The target is an ACT domain-containing protein from unclassified bacteria.

Target sequence: MAASIYSVDYYYTTVEDQPGMGCSFLKTLASEEVNLLAFNAFPVGRDRTQLVIYPLNATWLGDLARNEGLRLVGPHHAFIVHGDDQLGALLDIHQRLCDAKINISSSNGMTDGRGGYRYIMHVHPEEYERALEILDVDQDLKSLADYHLDIRRRFVARG

Starting antibody Fv, numbered sequentially along each chain: VH: EVQLVQSGAEVKKPGSSVKVSCKASGGSFSDLDLSWVRQAPGQGLEWMGVIYLSYDRINYAQKFQGRVTITADESTSTAYMELSSLRSEDTAVYYCARRAEESSFLGYWGQGTLVTVSS VL: NFMLTQPHSVSESPGKTVTISCTRSSGIIGLVMVQWYQQRPGSAPTTVIYEDDKRPSGVPDRFSGSIDSSSNSASLTISGLKTEDEADYYCQSSDIILKVRVFGGGTKLTVL

The two are predicted to dock like this:
């Protein structure tokens, strides 16, 4: 079964590794009703944390940062892969990029709560356009709006 | 070239209102983010509020909530700040300031409007 | 609202370096960008530093900005001081939740 592949944008910021930093940041996003596809936080060295934000509306988040002075770096580009076959779809995508000599710089995956799997994948910026072409050959790219609606349907139906 | 030209100085009595205008030129008015900042004699800068025309939002500093009204008229490319229930401590120079295009800083400032409140 | 605290005045000789501090009373300074404005008597303010450490076109590179998250503060540093740098300096930051912007109290720089 073919997976659905979406082009998504993300932003990041690096903060000092201090109590309350993540909480304060999330409060800021919530106050502007910024909805997220994903949110990651990882250590960078010993004393800093990188916060990575994948918004549903990247244009709005970019406007918010510019207008209100929120410290964000971006937008940057990544892929979301969504399918019903976790290992099969993942293996196929890795093989196609590997055959094209494109390195996956980072990835993570999780269930979508409906029996499917969601996988976020990064490549180096200079390889993004080539990766996009390779992954679109046998699959239609869906708009982020379509992905957003699919996510809402799955979660709302279960809740 | 971006320019902000404000209305002239005003003398007002306590309890009245003042409306200061700020005419913008040299850029798109519909994309305008315009702040109002005042400075009492010998004092520092005090932010009063902002209007974001591009997404129709107005934010006011808590100190002025209920007394300040910020509006804009696209047909004349002019923004307004009205301050009501004036007191002597409202005597100040009032500036309009526009955000620089790809940043949050106030890159363009009007010449200032002196409002004197005295009985 | 939070406050931004600056020293009332600083002074230093031409050619030397001065640093003006700006301490945020609540919230986290590192989540929101800081701007610095210069104001000479009788004039509107002008920007010397934006987004913590960037300079607008025309501002000399002897002006620099920094953030210190451990003290919850920002700093403006002016090296190679010139008499023309004598002015009032204001830091500015924001509270995105409360939708407000705040200026520091201002620092008078005297170049002796």
């Amino acid at each position: 079964m073919a997976a659905s592949i979406y082009s998504v944008d993300y932003y990041y910021t690096t903060v000092e590794d201090q109590p309350g930093m993540g909480c304060s940041f999330l409060k800021t996003l919530a106050s502007e009703e910024v909805n997220l596809l994903a949110f990651n936080a990882f250590p960078v060295g010993r004393d800093r944390t990188q916060l990575v934000i994948y918004p549903l509306n990247a244009t709005w988040l970019g406007d918010l940062a510019r207008n209100e002075g929120l410290r964000l770096v971006g937008p940057h580009h990544a892929f979301i892969v969504h399918g019903d076959d976790q290992l099969g779809a993942l293996l196929d995508i890795h093989q196609r990029l590997c055959d094209a000599k494109i390195n996956i710089s980072s990835s993570n995956g999780m269930t979508d709560g409906r029996g499917g799997y969601r996988y976020i994948m990064h490549v180096h910026p200079e390889e993004y356009e080539r990766a996009l072409e390779i992954l679109d050959v046998d699959q239609d790219l869906k708009s982020l709006a379509d992905y957003h609606l699919d996510i809402r349907r799955r979660f709302v139906a279960r809740g | 070239e971006v320019q902000l030209v404000q209305s002239g100085a005003e003398v007002k009595k306590p309890g009245s209102s003042v409306k200061v205008s700020c005419k913008a030129s040299g850029g798109s008015f519909s994309d305008l983010d315009l702040s109002w900042v005042r400075q009492a004699p010998g004092q520092g800068l005090e932010w009063m509020g902002v209007i974001y025309l591009s997404y129709d939002r107005i934010n006011y500093a808590q100190k002025f909530q209920g007394r300040v009204t910020i509006t804009a008229d696209e047909s004349t490319s002019t923004a307004y700040m009205e301050l009501s229930s004036l007191r002597s401590e409202d005597t100040a120079v009032y500036y309009c300031a526009r955000r620089a295009e790809e940043s949050s800083f106030l890159g363009y400032w009007g010449q200032g409007t002196l409002v004197t409140v005295s009985s | 609202n939070f406050m931004l605290t600056q020293p009332h005045s600083v002074s230093e000789s031409p050619g030397k370096t001065v640093t003006i501090s700006c301490t945020r009373s609540s919230g986290i300074i590192g989540l929101v960008m800081v701007q610095w404005y210069q104001q000479r008597p009788g004039s509107a303010p002008t920007t010397v530093i934006y987004e913590d450490d960037k300079r607008p076109s025309g501002v000399p590179d002897r002006f620099s900005g920094s953030i210190d998250s451990s003290s919850n503060s920002a700093s403006l540093t002016i090296s190679g001081l010139k008499t023309e740098d004598e002015a009032d300096y204001y830091c500015q930051s924001s509270d995105i939740i409360l939708k407000v912007r705040v200026f520091g109290g201002g620092t008078k720089l005297t170049v002796l």

All structures and outcomes here are computed predictions, and none has been confirmed by experiment.

## Mutant 1: VH S104Y

Problem: Would VH S104Y, in CDR-H3, tighten or loosen the grip on the target?

Solution: Neither, the prediction suggests. Serine only grazes target R66 and G69, while tyrosine rests against both. Elsewhere, VH Y55 gains a hydrogen bond to target D63 and VH R99 loses one to target N67, so the changes may cancel. The starting design remains the current lead.

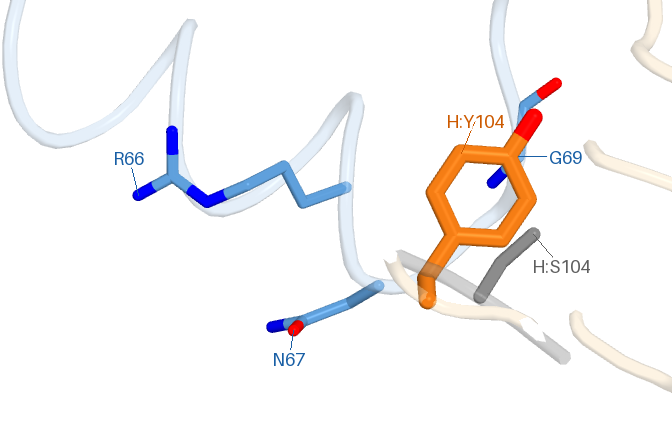
VH S104Y with target R66, N67 and G69; in all close-ups the old side chain is gray, the new one orange and the target's residues blue. Only one of the repeated predictions is pictured each time, with dashes for its possible hydrogen bonds; only those that persist from model to model count as bonds in the text.

## Mutant 2: VL G30R+S94A

Problem: Is VL G30R+S94A best classed as affinity-enhancing, affinity-reducing or neutral?

Solution: Affinity-reducing, as modelled. In the current lead, the backbone of G30 in CDR-L1 hydrogen-bonds to target R71, and S94 in CDR-L3 brushes target E68. The mutant cannot be placed reliably, so its contacts are unknown. An arginine beside target R71 could be repelled, but either substitution may be responsible. Neither is kept.

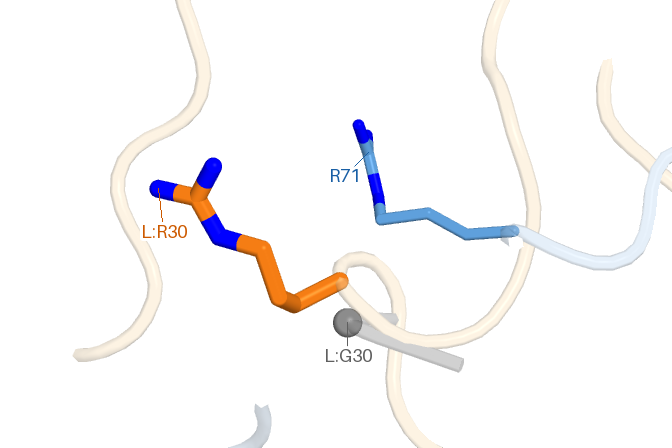
VL G30R with target R71.

## Mutant 3: VH S30D+L32Y

Problem: Would the antibody bind better or worse after VH S30D+L32Y?

Solution: Worse, according to the prediction. Neither CDR-H1 residue has a consistent target contact in the current lead, and the mutant's binding mode is uncertain, so contacts do not explain the loss. The added charge or bulk might disturb the antibody's own loops. The pair is dropped.

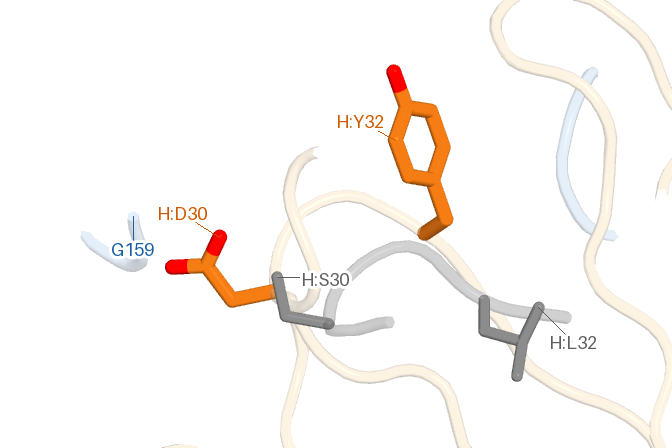
VH S30D+L32Y with target G159.

## Mutant 4: VH E102Q

Problem: Does VH E102Q, which removes a negative charge from CDR-H3, help or hurt?

Solution: Neither, as computed. Glutamate and glutamine both sit at the fringe of target R66, so there seems to be no firm ion pair to lose. Elsewhere, VL K99 gains a hydrogen bond to target S31, while VL I96 slips off target E68. The current lead stands.

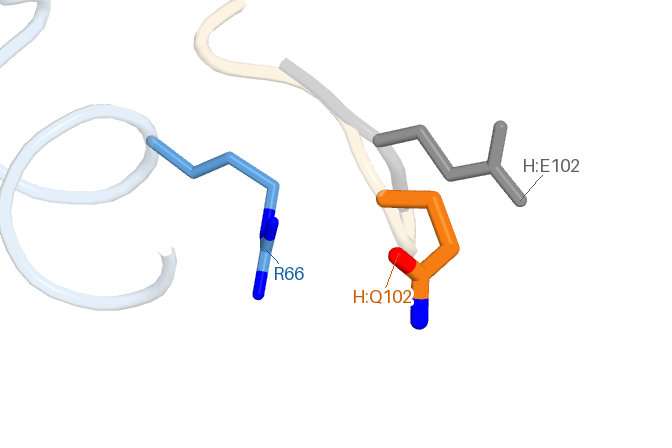
VH E102Q with target R66.

## Mutant 5: VL I28F+M33F

Problem: What is the likely effect of VL I28F+M33F, both in CDR-L1?

Solution: A large gain in predicted binding. VL I28 lies against target M21 alone, whereas F28 spreads across target Q18, G20, M21 and S24. VL F33 keeps methionine's backbone hydrogen bond with target G69 and its packing against G69 and R71, and also reaches target L70.

Flat rings plausibly suit these patches, where glycines leave the target backbone accessible. Because the substitutions arrive together, the gain belongs to the pair. This mutant becomes the current lead.

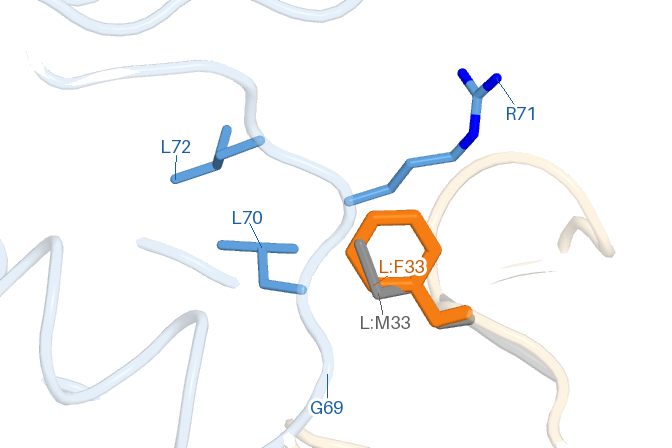
VL M33F with target G69, L70, R71 and L72.

## Mutant 6: VL S94L

Problem: Would you expect VL S94L to help the antibody engage the target?

Solution: No, it is predicted to hinder engagement severely. This CDR-L3 serine makes only glancing contact with target E68, yet with leucine no dependable complex emerges. The site may lack room for a larger side chain, or the hydroxyl may support the loop, which would also fit the loss in the mutant containing S94A. Serine stays.

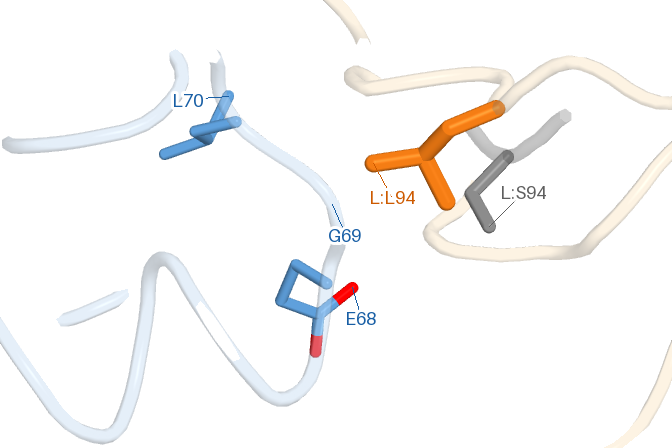
VL S94L with target E68, G69 and L70.

## Mutant 7: VL I96V

Problem: Would VL I96V tighten or loosen the grip?

Solution: Loosen it, in the prediction. Isoleucine in CDR-L3 spans target T28, E68 and L70. Valine, one carbon smaller, retains the first two but falls short of L70. That lost hydrophobic contact probably outweighs a new hydrogen bond from the VL I29 backbone to target R71. Isoleucine is retained.

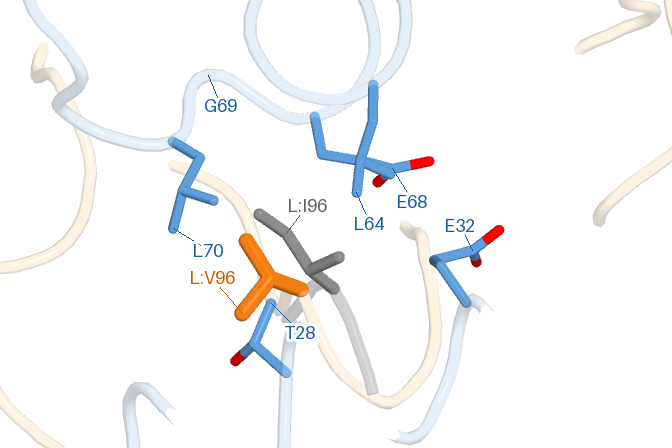
VL I96V with target T28, E68, L70 and their neighbours.

## Mutant 8: VL F33Y+I97H

Problem: How would you classify VL F33Y+I97H: affinity-enhancing, affinity-reducing or neutral?

Solution: Neutral, as modelled. VL Y33 preserves the phenylalanine's contacts and adds a hydrogen bond to the backbone of target L72. In CDR-L3, however, H97 gives up isoleucine's packing against target K27, T28 and S31, and merely skims S31 and E32. VH R57 also loses its salt bridge with target E32. Gains and losses may balance, or each may be small. Neither substitution is carried forward.

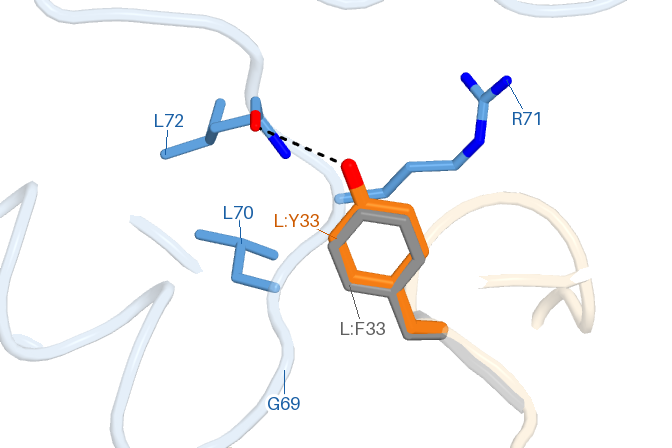
VL F33Y with target G69, L70, R71 and L72.

## Mutant 9: VL V32Y

Problem: Would binding be better or worse after VL V32Y, in CDR-L1?

Solution: Better, the prediction says. Valine sits against target G69, and the longer tyrosine covers both G69 and L70. Meanwhile, VL I96 gains contact with target E32, and VL K99 loses its salt bridge to that residue. Covering the hydrophobic L70 appears to be worth more than the ion pair. V32Y joins I28F+M33F in the current lead.

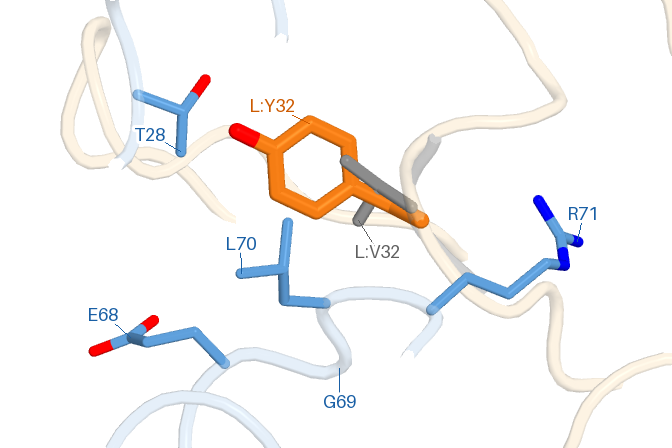
VL V32Y with target T28, E68, G69, L70 and R71.

## Mutant 10: VL Y32R

Problem: Does VL Y32R help or hurt?

Solution: It hurts predicted binding badly. Arginine hydrogen-bonds to target T28 but abandons the ring's contacts with G69 and L70, and VL I97 comes away from target T28. A flexible, charged side chain is probably a poor cover for this patch, especially with the positive target R71 nearby. Tyrosine stays.

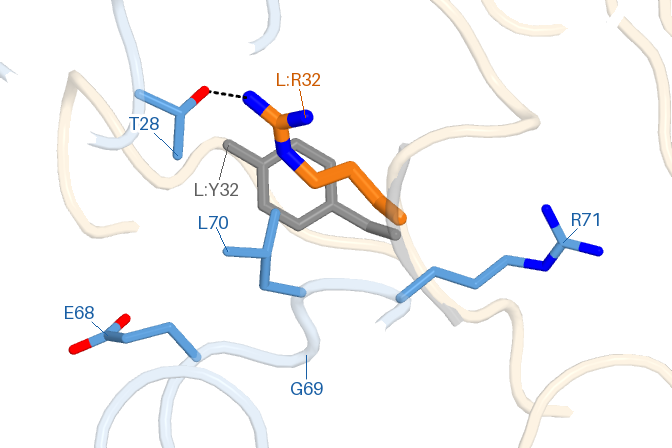
VL Y32R with target T28, E68, G69, L70 and R71.

## Mutant 11: VH R99K + VL I97L

Problem: What effect is likely from VH R99K + VL I97L?

Solution: No real change in computed binding. In CDR-H3, lysine keeps the hydrogen bond and packing with target N67. It avoids arginine's close approach to the like-charged target R66, but also loses the packing there. VL L97 touches target K27 and T28 more lightly than isoleucine does. Reduced repulsion might offset the looser fit, though neither substitution is tried alone. The current lead is unchanged.

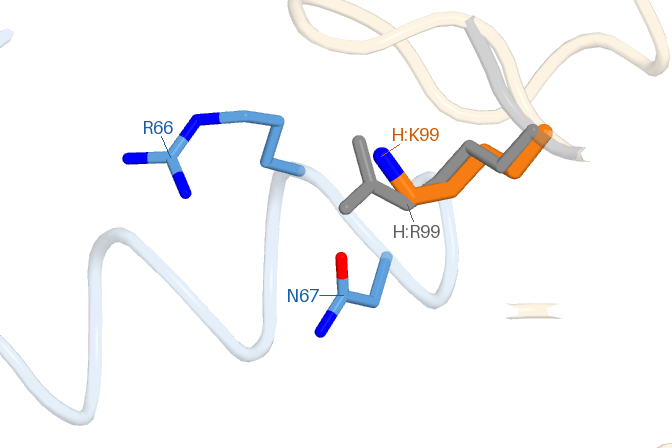
VH R99K with target R66 and N67.

## Mutant 12: VH Y55F

Problem: Would you expect VH Y55F, in CDR-H2, to improve engagement?

Solution: No, predicted engagement seems unaffected. Removing the hydroxyl costs a hydrogen bond to target E68, but the ring still leans on target W60 and now meets D63 and N67. The hydroxyl therefore looks dispensable, perhaps because the extra packing compensates. The current lead keeps tyrosine.

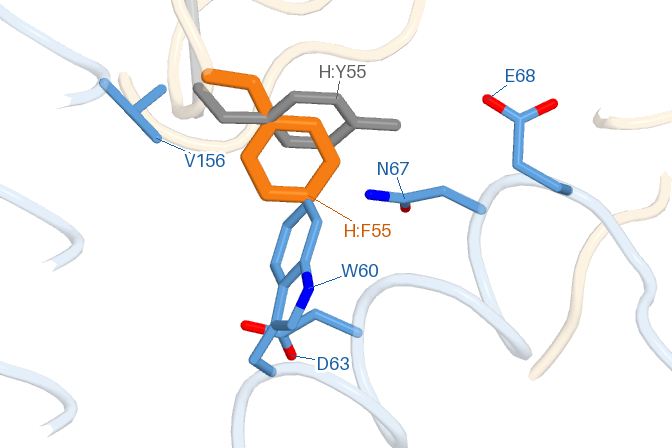
VH Y55F with target W60, D63, N67, E68 and V156.

## Mutant 13: VL Y32N

Problem: Would VL Y32N tighten or loosen the hold on the target?

Solution: Loosen it, as modelled. Where tyrosine lies firmly against target G69 and L70, the small, polar asparagine only brushes the stretch from E68 to R71. VL F28 also loses target Q18. The salt bridge between VL K99 and target E32 returns, but apparently cannot replace the packing. The substitution is set aside.

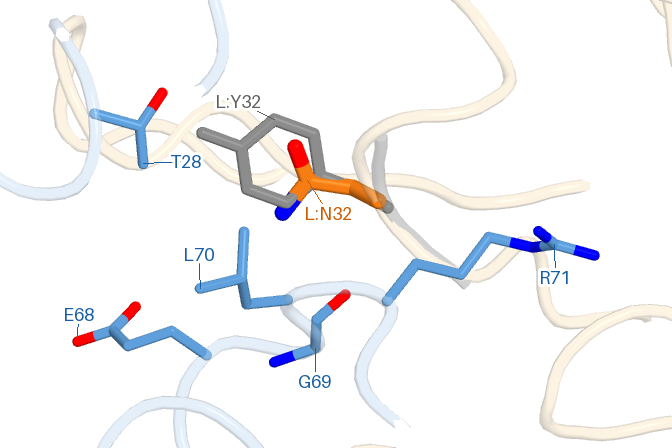
VL Y32N with target T28, E68, G69, L70 and R71.

## Mutant 14: VL I96N

Problem: Is VL I96N affinity-enhancing, affinity-reducing or neutral?

Solution: Strongly affinity-reducing, by prediction. Asparagine still meets target T28, E32 and E68, and adds a hydrogen bond to E32, but loses L70. Further hydrogen bonds form elsewhere, while VL F28 loses target Q18.

Both valine and asparagine at VL 96 fail to reach target L70. The larger loss here may reflect the added cost of burying a polar amide. Isoleucine stays.

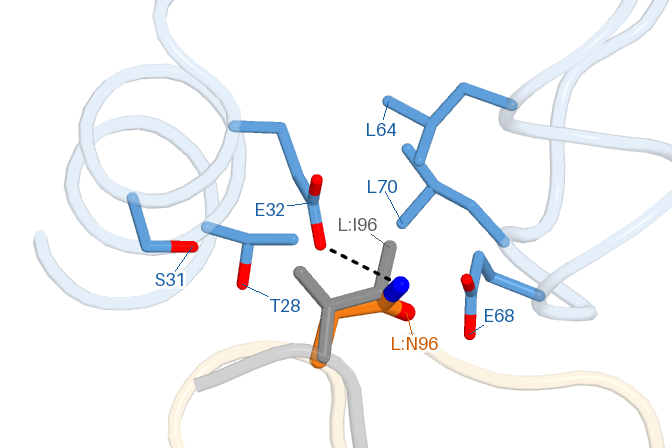
VL I96N with target T28, E32, E68, L70 and their neighbours.

## Mutant 15: VH S54R

Problem: Would the antibody bind better or worse with VH S54R?

Solution: Neither; predicted binding is similar. The CDR-H2 serine hardly reaches target N67, whereas arginine forms a salt bridge with target D63, to which VH Y55 also gains a hydrogen bond. These polar contacts may do little more than repay the cost of shedding water and ordering a long side chain. The current lead holds.

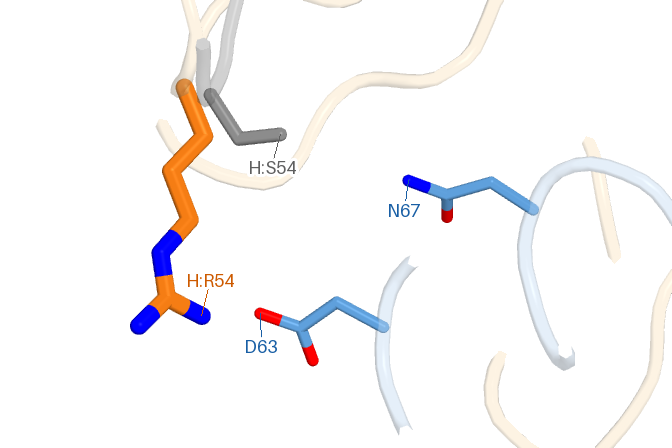
VH S54R with target D63 and N67.

## Mutant 16: VH R99E + VL F28E

Problem: Does VH R99E + VL F28E help or hurt?

Solution: It hurts greatly, as computed, and leaves no trustworthy model of the complex. Glutamate at VH 99 could in principle attract target R66, but it replaces an arginine that lies against R66 and hydrogen-bonds to target N67. At VL 28, a charge replaces the ring covering target M21 and its neighbours. Either substitution, or both, could cause the loss, and neither is kept.

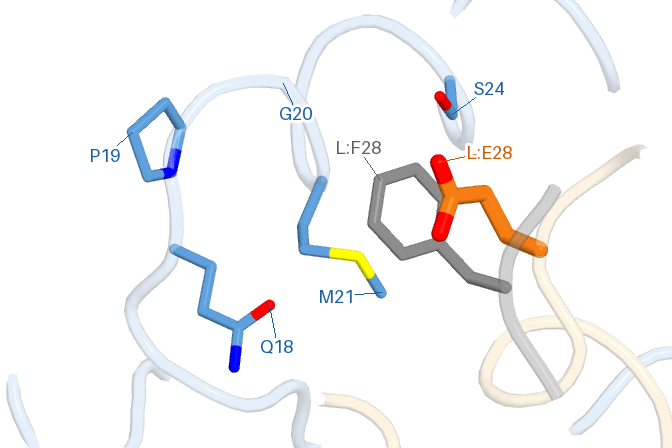
VL F28E with target Q18, P19, G20, M21 and S24.

## Mutant 17: VL F33V

Problem: What is the likely effect of VL F33V?

Solution: Probably no real change in modelled binding. Valine loses target L70 but keeps the packing against target G69 and R71 and the backbone hydrogen bond with G69. VL Y32 gains a hydrogen bond to target T28.

The ring at VL 33 thus seems optional here, perhaps because VL Y32 and I96 already cover target L70. This hints that I28F matters more in mutant 5, although the different background leaves that unsettled. Phenylalanine is retained.

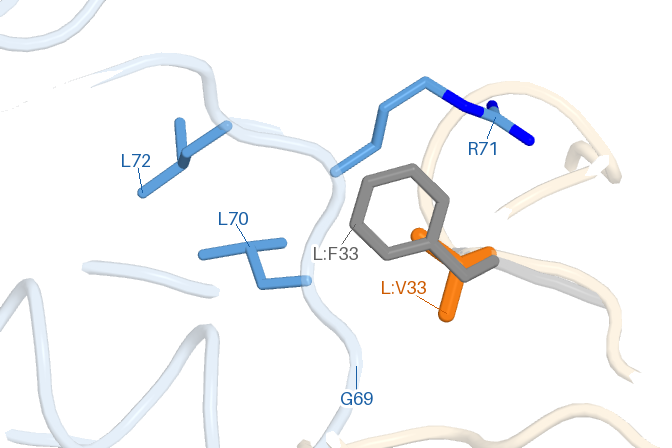
VL F33V with target G69, L70, R71 and L72.

## What the target wants

The best design overall is mutant 9, carrying VL I28F+V32Y+M33F with VH unchanged. It is predicted to bind far better than the start, with moderate confidence in the modelled interface.

Final sequence: VH: EVQLVQSGAEVKKPGSSVKVSCKASGGSFSDLDLSWVRQAPGQGLEWMGVIYLSYDRINYAQKFQGRVTITADESTSTAYMELSSLRSEDTAVYYCARRAEESSFLGYWGQGTLVTVSS VL: NFMLTQPHSVSESPGKTVTISCTRSSGFIGLYFVQWYQQRPGSAPTTVIYEDDKRPSGVPDRFSGSIDSSSNSASLTISGLKTEDEADYYCQSSDIILKVRVFGGGTKLTVL

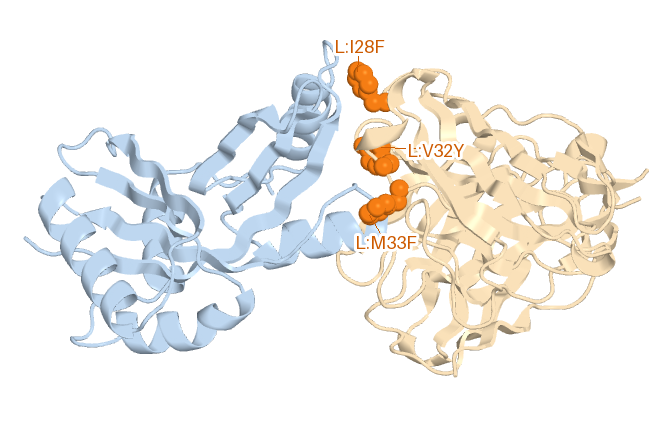
The whole final complex, with the target pale blue, the binder pale orange and the side chains of VL I28F+V32Y+M33F as orange spheres.

The predictions favor nonpolar packing by VL over two target patches. Around target G69 and L70, they favor tyrosine at VL 32 and isoleucine at VL 96. VL 33 bonds to target G69 through its backbone and accepts either phenylalanine or valine. Around target M21, they favor designs with phenylalanine at VL 28, although that position is never changed alone.

Polar contacts surround this core: VL D52 pairs with target R71, VH R57 with target E32, VH Y52 with target E68, and VH R99 and VL R101 with target N67. Their individual worth is untested. The single substitutions at VH 54, 55, 102 and 104 make little predicted difference, even when they add a salt bridge.

The predictions argue against shortening VL 96 or making it polar, replacing the VL 32 ring with a charged or small polar side chain, and exchanging VL S94 for a bulky hydrophobic residue. Above all, they favor keeping VL 32 and 96 against target L70 over trading that packing for hydrogen bonds.